# Residue by Residue: A Nanobody Against the Molybdopterin Synthase Sulfur Carrier Subunit

The target is the molybdopterin synthase sulfur carrier subunit from Gammaproteobacteria.

Target sequence: MKANQIHIRFFASLREAVGCAELVQPLSEACQAADLLTMLANRKELAAVDFAERNLLVAINQQLAGWQDWVTPGDEVAFFPPVTGG

Starting nanobody, numbered sequentially along the chain: QVQLQESGGGLVQAGGSLRLSCAASGTISSDYTTGWYRQAPGKQREWVAGISSDGSTYYADFVKGRFTISRDNAKNTVFLQMNSLKPEDTAVYYCNRRDRLLLPPEPPWGKGTQVTVSS

Predicted complex (target, then binder):
């Protein structure tokens, strides 16, 4: 097993605020998506990004997910704001 | 509101086993997750194990196969079977039940059940 990490992707205005389209988050054990968001908010390079006030959605492995769904090492997780057209 | 009642804790020697129970009264929805957490004195509460609404199970790395989470939907109860207990497992154990979709304020915690593992 080589995956002690997950791949994070950011879309739309969140991608612009973060300053990159993707990053690698170390993760050695399962956590819930809400906890993952907290981990990201605590990263020093992301301290200026206010994730909690952006009303974000989350997808796990390309499927829309709930905030209490589990993320496991090796997953791909996407965060994005609500779509503007709708 | 859902009330959670943890039970099954106690004093056990290292290498022993305990089975914790988490009984919920009042079901909010069928689409919920349940987790076990623990808090040792002077430490932050930490996640131990979880079971999703579809029955998939998840464990913190420190568990290393020693604990098993399970669910009896007929009795609205979730269990944590703890084997090969170590003194480091000494803590108050809490269960918590969450609606799968929400990013809410932290739901209320119960009183927990004390697990004490002596060497």
């Amino acid at each position: 097993m080589k995956a002690n990490q997950i791949h994070i992707r950011f879309f739309a205005s969140l991608r612009e605020a973060v300053g990159c389209a993707e990053l690698v988050q170390p993760l050695s054990e399962a956590c819930q998506a809400a906890d993952l968001l907290t981990m990201l908010a605590n990263r020093k390079e992301l301290a200026a990004v206010d994730f909690a006030e952006r009303n974000l959605l989350v997808a796990i492995n390309q499927q829309l997910a709930g905030w209490q769904d589990w993320v496991t090492p090796g997953d791909e997780v996407a965060f994005f704001p609500p779509v503007t057209g709708g | 509101q859902v009330q959670l009642q943890e039970s099954g804790g106690g004093l056990v020697q290292a290498g022993g086993s305990l089975r914790l129970s988490c009984a919920a009264s009042g079901t909010i929805s069928s689409d919920y997750t349940t987790g076990w957490y623990r808090q040792a004195p002077g430490k932050q509460r930490e996640w131990v194990a979880g079971i999703s609404s579809d029955g998939s199970t998840y464990y913190a790395d420190f568990v290393k196969g020693r604990f098993t989470i399970s669910r009896d939907n007929a009795k609205n109860t979730v269990f944590l079977q703890m084997n090969s207990l170590k003194p480091e497992d000494t803590a108050v154990y809490y269960c918590n039940r969450r609606d799968r979709l929400l990013l809410p304020p932290e739901p209320p915690w119960g009183k927990g059940t004390q697990v004490t593992v002596s060497s």

Every structure and every binding outcome below is computed from models, not measured, so each one is a prediction.

## 1. Ile51Val + Ser53Asn + Tyr58Arg

The first variant changes three CDR2 residues of the starting nanobody, which serves as the first working design. It is expected to be a weaker binder, so the starting design is kept.

Before the change, the binder's Tyr58 lies against Ala30, Trp70 and Thr72 of the target. Ile51 only grazes Trp70, and Ser53 has no lasting contact. The model finds no reliable placement for the variant, so there are no new contacts to compare. Losing tyrosine's aromatic surface beside Trp70 may contribute, but the three mutations cannot be separated here.

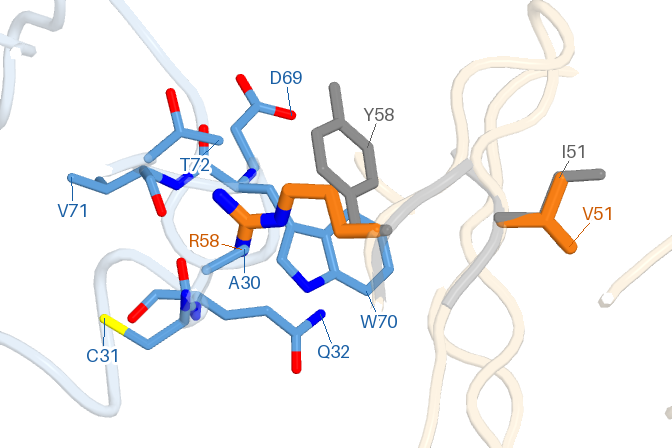
Tyr58Arg and Ile51Val laid onto the earlier design's pose, with the old side chains in gray, the new ones in orange and target residues including Ala30, Asp69, Trp70 and Thr72 in blue. Only one of the repeated predictions is pictured each time, with dashes for its possible hydrogen bonds; some don't hold up in repeat predictions, and the text doesn't count them.

## 2. Thr33Ser + Ser53Asn + Asp54Ser

This variant combines one CDR1 mutation with two in CDR2. It is expected to be a stronger binder than the starting design and becomes the working design.

Thr33 of the binder touched the target's Gln68 and Trp70; Ser33 now hydrogen-bonds to Gln32 and still touches Gln68. Ser53 had no steady partner, whereas Asn53 hydrogen-bonds to Gln68 through both its backbone and its side chain. Residue 54 goes from no steady contact to a marginal one with Asp69. The nanobody also shifts on the target: Tyr58 gives up Ala30 and Thr72, while the backbones of Trp47, Arg98 and Asp99 gain hydrogen bonds.

Asparagine's polar amide plausibly suits the polar Gln68, but the gain belongs to the three mutations together.

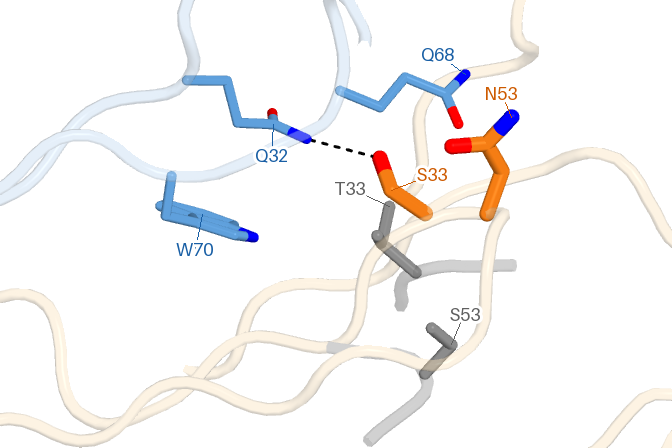
Thr33Ser and Ser53Asn, shown with target residues Gln32, Gln68 and Trp70.

## 3. Asp31Arg + Pro104Val

One mutation falls in CDR1 and the other in CDR3. The variant is expected to be a far weaker binder, and the working design stays unchanged.

The binder's Asp31 sits at the edge of contact with the target's Gln68, and Pro104 rests against Thr38. With both replaced, the model no longer settles on a binding position. Asp31Arg reverses a charge and Pro104Val removes a rigid ring, yet the modest contacts they had do not explain so large a predicted loss.

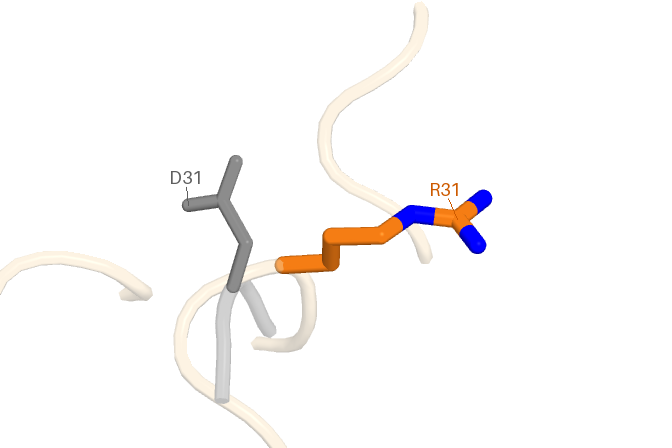
Asp31Arg in close-up, with no target residue near enough to be drawn.

## 4. Asn53Gln + Pro104His

Here a CDR2 mutation is paired with one in CDR3. The variant is expected to be a weaker binder, so neither mutation is carried forward.

Asn53 held the target's Gln68 with a backbone hydrogen bond, a side-chain hydrogen bond and close packing. Gln53 keeps only a marginal touch. At position 104, proline's contact with Thr38 disappears when histidine takes its place.

Glutamine carries the same amide as asparagine on a longer side chain, so length may matter at position 53. Because contacts fade at both positions, the loss cannot be assigned to one of them.

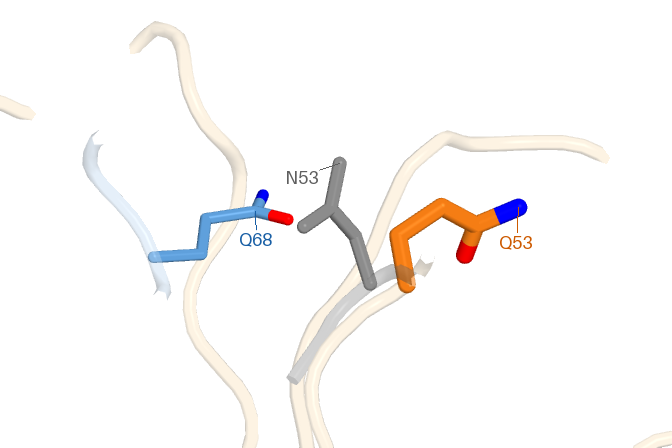
Asn53Gln, shown with target residue Gln68.

## 5. Tyr58Arg

This variant has a single CDR2 mutation. It is expected to bind about as strongly as the working design, which is therefore retained.

In the working design, the binder's Tyr58 hydrogen-bonds to Asp69 and packs against Asp69 and Trp70. Arg58 exchanges these contacts for a salt bridge with Asp75, a hydrogen bond to Thr72, another to the backbone of Trp70, and packing on Trp70 and Thr72.

That looks like a richer set, but the nanobody shifts as well. Ser33 loses its packing on Gln68, and the backbone hydrogen bonds from Trp47 to Glu29 and from Arg98 to Gln68 disappear. The likely reading is that the new charge pairing is offset by these losses.

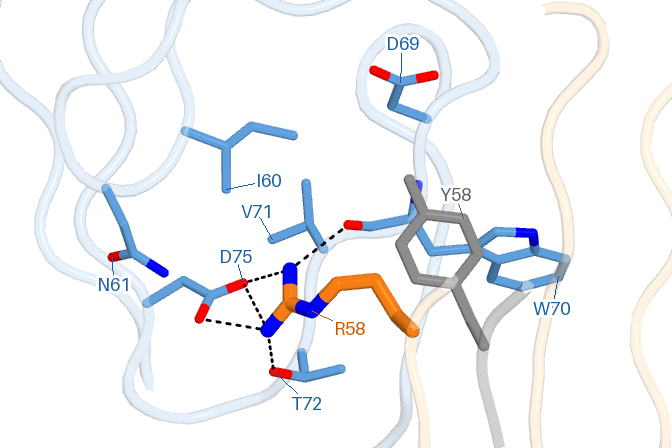
Tyr58Arg, shown with target residues including Asp69, Trp70, Thr72 and Asp75.

## 6. Tyr58Asn

The same CDR2 position now receives asparagine, again as a lone mutation. This variant is expected to be a weaker binder, and Tyr58 remains in the working design.

Tyr58's hydrogen bond to the target's Asp69 and its packing on Asp69 and Trp70 are replaced by one hydrogen bond from Asn58 to the backbone of Trp70. Trp47 of the binder gains contact with Thr72. Asparagine is smaller than tyrosine and has no aromatic ring, so it probably covers too little of Trp70 to make up the difference.

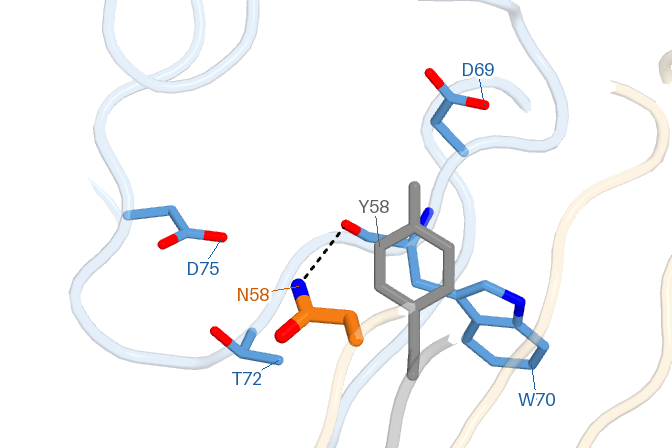
Tyr58Asn, shown with target residues Asp69, Trp70, Thr72 and Asp75.

## 7. Tyr32Gly + Leu103Met

This variant alters CDR1 and CDR3 together. It is expected to be a far weaker binder, and the working design carries on without either mutation.

Tyr32 of the binder only brushes the target's Gln68, and Leu103 has no steady contact in this design. The variant has no dependable modelled position. Glycine removes the whole tyrosine side chain, while methionine is a milder replacement for leucine, but the contacts do not explain the size of the predicted drop or show which mutation matters more.

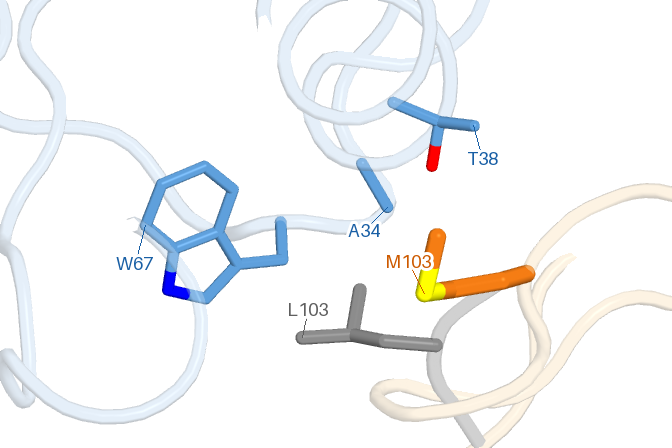
Leu103Met laid onto the earlier design's pose, with target residues Ala34, Thr38 and Trp67.

## 8. Ile28Thr + Ser56Arg

A CDR1 mutation and a CDR2 mutation are made together. The variant is expected to be a stronger binder, so both enter the working design.

Residue 28 has no steady target contact as either isoleucine or threonine. Ser56 had none either, but Arg56 forms a salt bridge with the target's Asp69. The attraction between opposite charges offers a plausible reason for the gain. The contacts point toward Arg56, although neither mutation was tested alone.

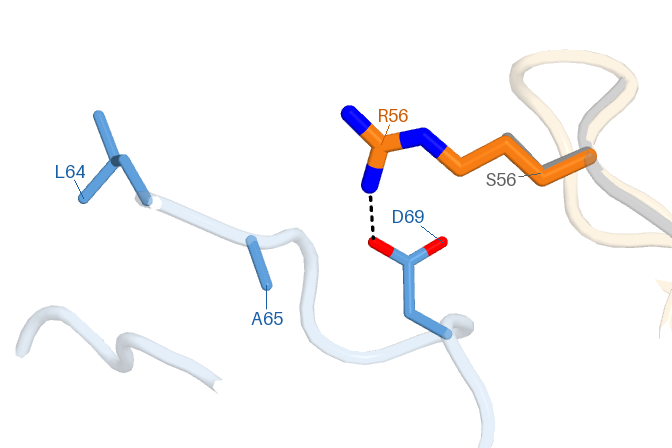
Ser56Arg, shown with target residues Leu64, Ala65 and Asp69.

## 9. Gly50Gln + Ser52Glu + Arg98His

Two CDR2 mutations join one in CDR3. The variant is expected to be a far weaker binder, and all three are left out of the working design.

Gly50 of the binder barely reaches the target's Trp70. Ser52 hydrogen-bonds to Asp69 and packs against it, while Arg98 pairs with Asp35, packs on Gln32 and offers a backbone hydrogen bond to Gln68. No trustworthy pose emerges for the variant. Glutamate would bring a negative charge toward the negative Asp69, a plausible source of repulsion, but the blame cannot be divided among the three.

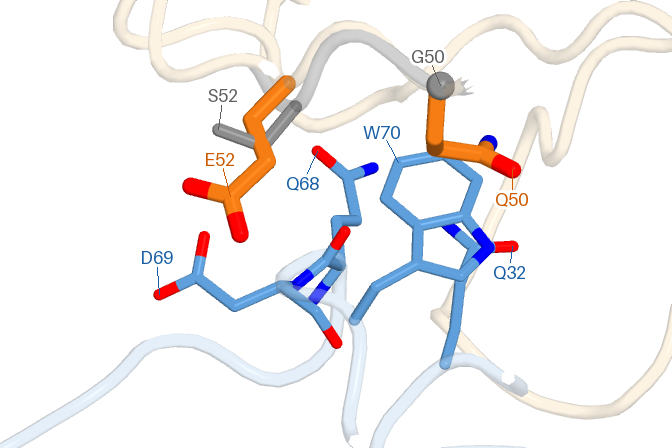
Ser52Glu and Gly50Gln laid onto the earlier design's pose, with target residues Gln32, Gln68, Asp69 and Trp70.

## 10. Tyr58Asn

This CDR2 mutation returns, now in a working design that contains Arg56. The variant is expected to be a weaker binder, and Tyr58 stays.

Tyr58 packs on the target's Asp69 and Trp70; Asn58 packs on Trp70 and Thr72 instead. The number of neighbors is unchanged, but asparagine is a smaller, uncharged side chain with no aromatic face, and probably gains less from them.

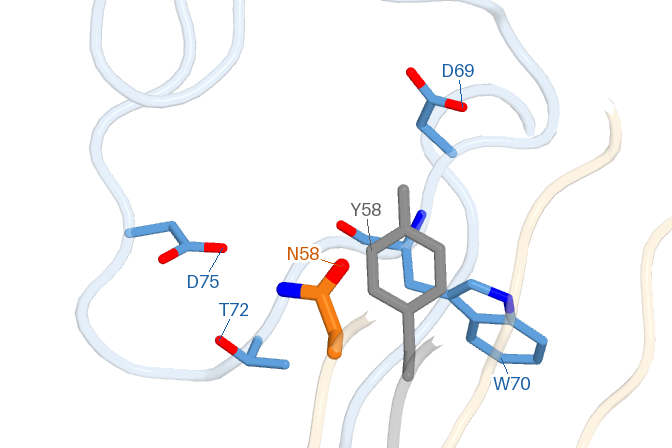
Tyr58Asn in the later working design, with target residues Asp69, Trp70, Thr72 and Asp75.

## 11. Ser52Gln

A single CDR2 residue changes. The variant is expected to be a far weaker binder, so Ser52 is kept.

Ser52 of the binder hydrogen-bonds to the target's Asp69 and packs closely on it. With Gln52, the model cannot place the nanobody with any certainty. Glutamine is also polar, so lost polarity is an unlikely cause; its greater length may simply not fit where serine does. Since nothing else changes, this predicted loss can be traced to position 52.

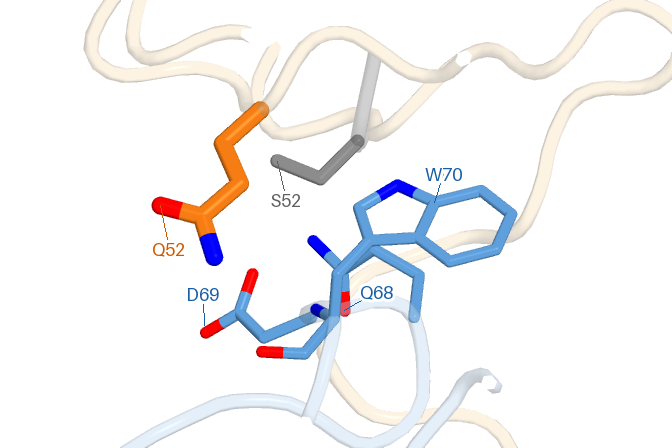
Ser52Gln, shown with target residues Gln68, Asp69 and Trp70.

## 12. Ser33Thr + Asn53Ser

Both mutations, one in CDR1 and one in CDR2, restore residues of the starting nanobody. The variant is expected to be a far weaker binder, and the working design keeps Ser33 and Asn53.

Ser33 hydrogen-bonds to the target's Gln32 and packs on Gln68 and Trp70. Asn53 holds Gln68 through backbone and side-chain hydrogen bonds. The variant yields no firm pose. Serine lacks asparagine's amide, which may weaken the hold on Gln68, but the contacts do not explain why the drop is so large, and the two mutations remain entangled.

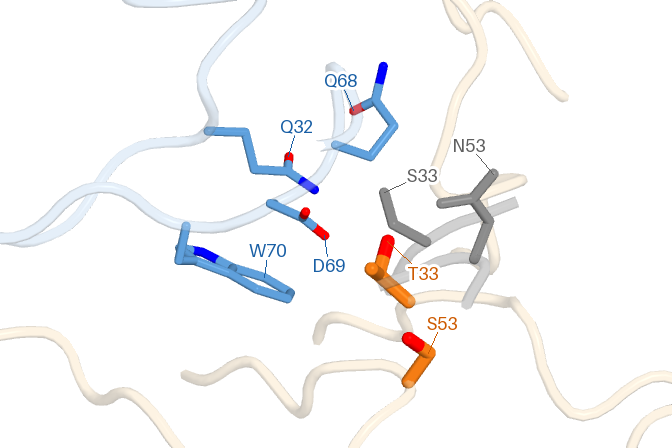
Ser33Thr and Asn53Ser, shown with target residues Gln32, Gln68, Asp69 and Trp70.

## 13. Ser33Pro + Tyr58Asn + Leu103Asp

CDR1, CDR2 and CDR3 each receive one mutation. The variant is expected to be a far weaker binder, and the working design is unchanged.

Ser33 contacts Gln32, Gln68 and Trp70 of the target, Tyr58 packs on Asp69 and Trp70, and Leu103 now packs on Ala52. The modelled complex becomes too uncertain to read. Tyr58Asn alone was predicted to weaken binding less severely, so the other mutations probably add to the loss. Proline, for one, has no hydroxyl with which to replace serine's hydrogen bond.

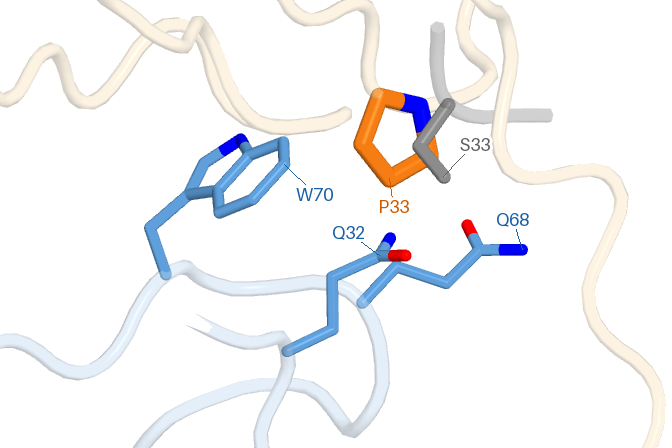
Ser33Pro, shown with target residues Gln32, Gln68 and Trp70.

## 14. Ser33Ile + Arg56Tyr

This variant changes one CDR1 residue and one CDR2 residue. It is expected to be a far weaker binder, and neither mutation is adopted.

Ser33 hydrogen-bonds to the target's Gln32 and packs on Gln68 and Trp70, while Arg56 forms its salt bridge with Asp69. The variant's position on the target is unresolved. Tyrosine lacks the positive charge needed for that salt bridge, a likely part of the loss, though the isoleucine may matter as much.

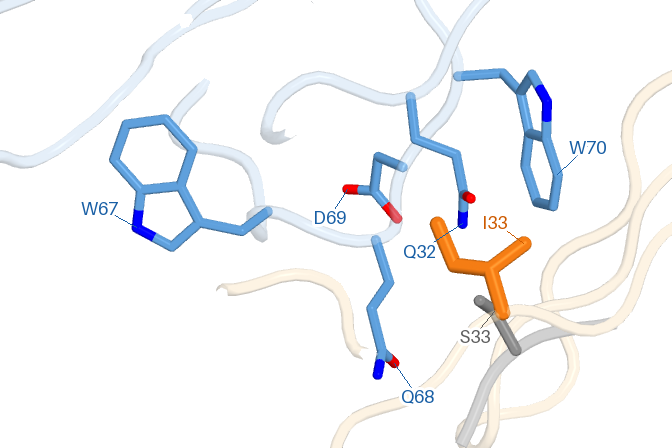
Ser33Ile laid onto the earlier design's pose, with target residues including Gln32, Gln68, Asp69 and Trp70.

## 15. Tyr58Arg

Arginine is tried again at this CDR2 position, alone, now alongside Arg56. The variant is expected to be a stronger binder and becomes the working design.

Tyr58 packed on the target's Asp69 and Trp70. Arg58 forms a salt bridge with Asp75, hydrogen-bonds to Thr72 and to the backbone of Trp70, and packs on Trp70 and Thr72. Trp47 also gains contact with Thr72, while Asn53 loses its side-chain hydrogen bond to Gln68.

Arg58 makes the same contacts as in its earlier solo test, but this time the wider losses seen there do not occur. That may be why the charge pairing now shows a net benefit.

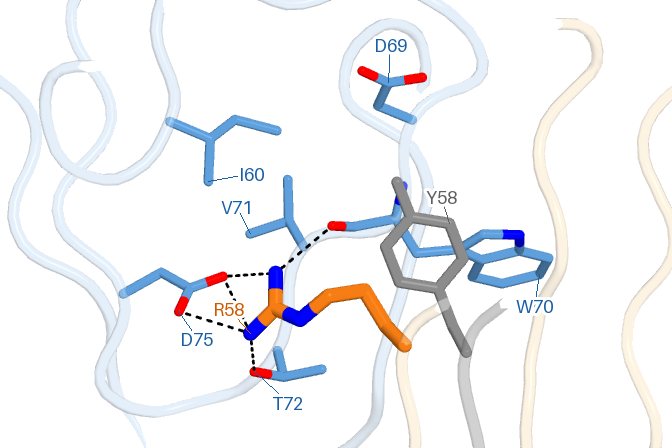
Tyr58Arg in the later working design, with target residues including Asp69, Trp70, Thr72 and Asp75.

## 16. Ile51Phe + Ser52Trp + Asp99Gln

Two neighboring CDR2 residues change along with one in CDR3. The variant is expected to be a far weaker binder, so the working design remains as it was.

Ile51 lightly touches the target's Trp70, Ser52 hydrogen-bonds to Asp69 and packs on it, and Asp99 gives a backbone hydrogen bond to Gln68. The variant has no pose that can be relied on. Tryptophan is much larger than serine and may not fit beside Asp69, but the test does not isolate it.

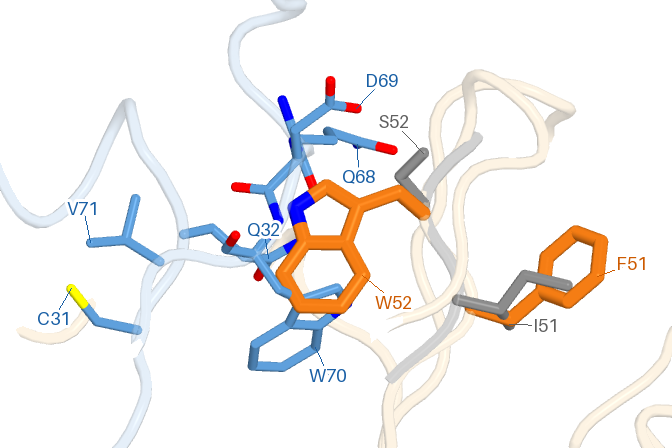
Ser52Trp and Ile51Phe laid onto the earlier design's pose, with target residues including Gln68, Asp69 and Trp70.

## 17. Ile51Val

This variant makes one conservative CDR2 mutation. It is expected to be neither a stronger nor a weaker binder, and Ile51 is retained.

Both isoleucine and valine only skim the target's Trp70. Elsewhere, Asn53 gains a hydrogen bond to Gln68 and Ser54 gains one to Asp69, yet the prediction does not improve; the contacts do not say why. The similar size and greasy character of the two side chains fit the unchanged result at position 51.

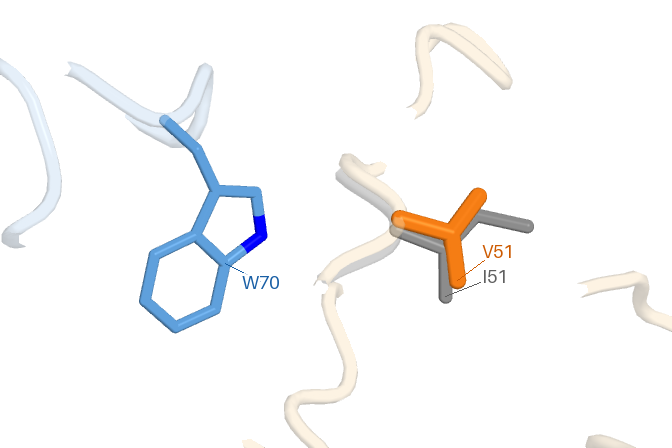
Ile51Val, shown with target residue Trp70.

## The Best Design and What the Target Wants

The best design is the one that gained Tyr58Arg on top of Arg56. It differs from the start by Ile28Thr, Thr33Ser, Ser53Asn, Asp54Ser, Ser56Arg and Tyr58Arg, and is expected to be a far stronger binder, with moderate confidence in its modelled interface.

Best design: QVQLQESGGGLVQAGGSLRLSCAASGTTSSDYSTGWYRQAPGKQREWVAGISNSGRTRYADFVKGRFTISRDNAKNTVFLQMNSLKPEDTAVYYCNRRDRLLLPPEPPWGKGTQVTVSS

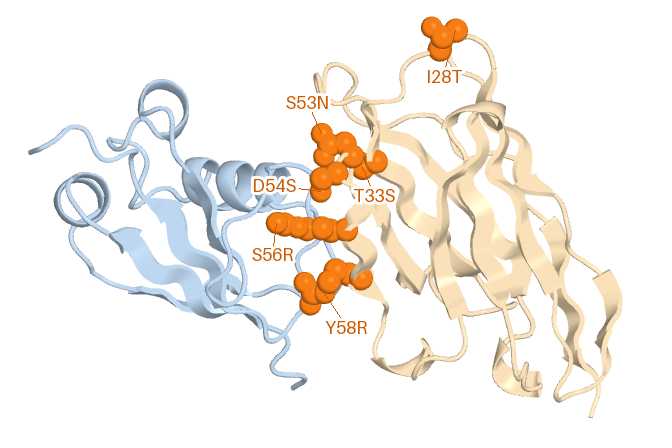
The whole final complex, with the target in pale blue, the binder in pale orange and the side chains that differ from the start as orange spheres.

The predictions favor a binder that brings positive charge to the target's acidic residues. Arg56 faces Asp69, Arg58 faces Asp75 and Arg98 faces Asp35. The case for Arg58 is clearest, because it was tested alone, but its benefit depended on the surrounding design. Asparagine at 58 was predicted to be weaker both times it was tested alone. Support for Arg56 and Arg98 is less direct, since their mutations always came with others.

Close to Asp69, position 52 favors a small polar serine. Glutamine alone was predicted to be very damaging, and the combinations carrying glutamate or tryptophan fared no better. Around Gln32 and Gln68, Ser33 and Asn53 appear to suit the polar surface, though neither was tested in isolation. Trp47, never varied, covers Ala30, Trp70 and Thr72.

What to avoid, on this evidence, is extra bulk at 52, loss of positive charge at 56 or 98, and asparagine at 58. Changes at 31, 32, 103 and 104 also call for caution, because every combination that included them was predicted to bind less well, even where the contacts gave little warning. Position 51 tolerates valine in the best design, but that swap offers no predicted gain.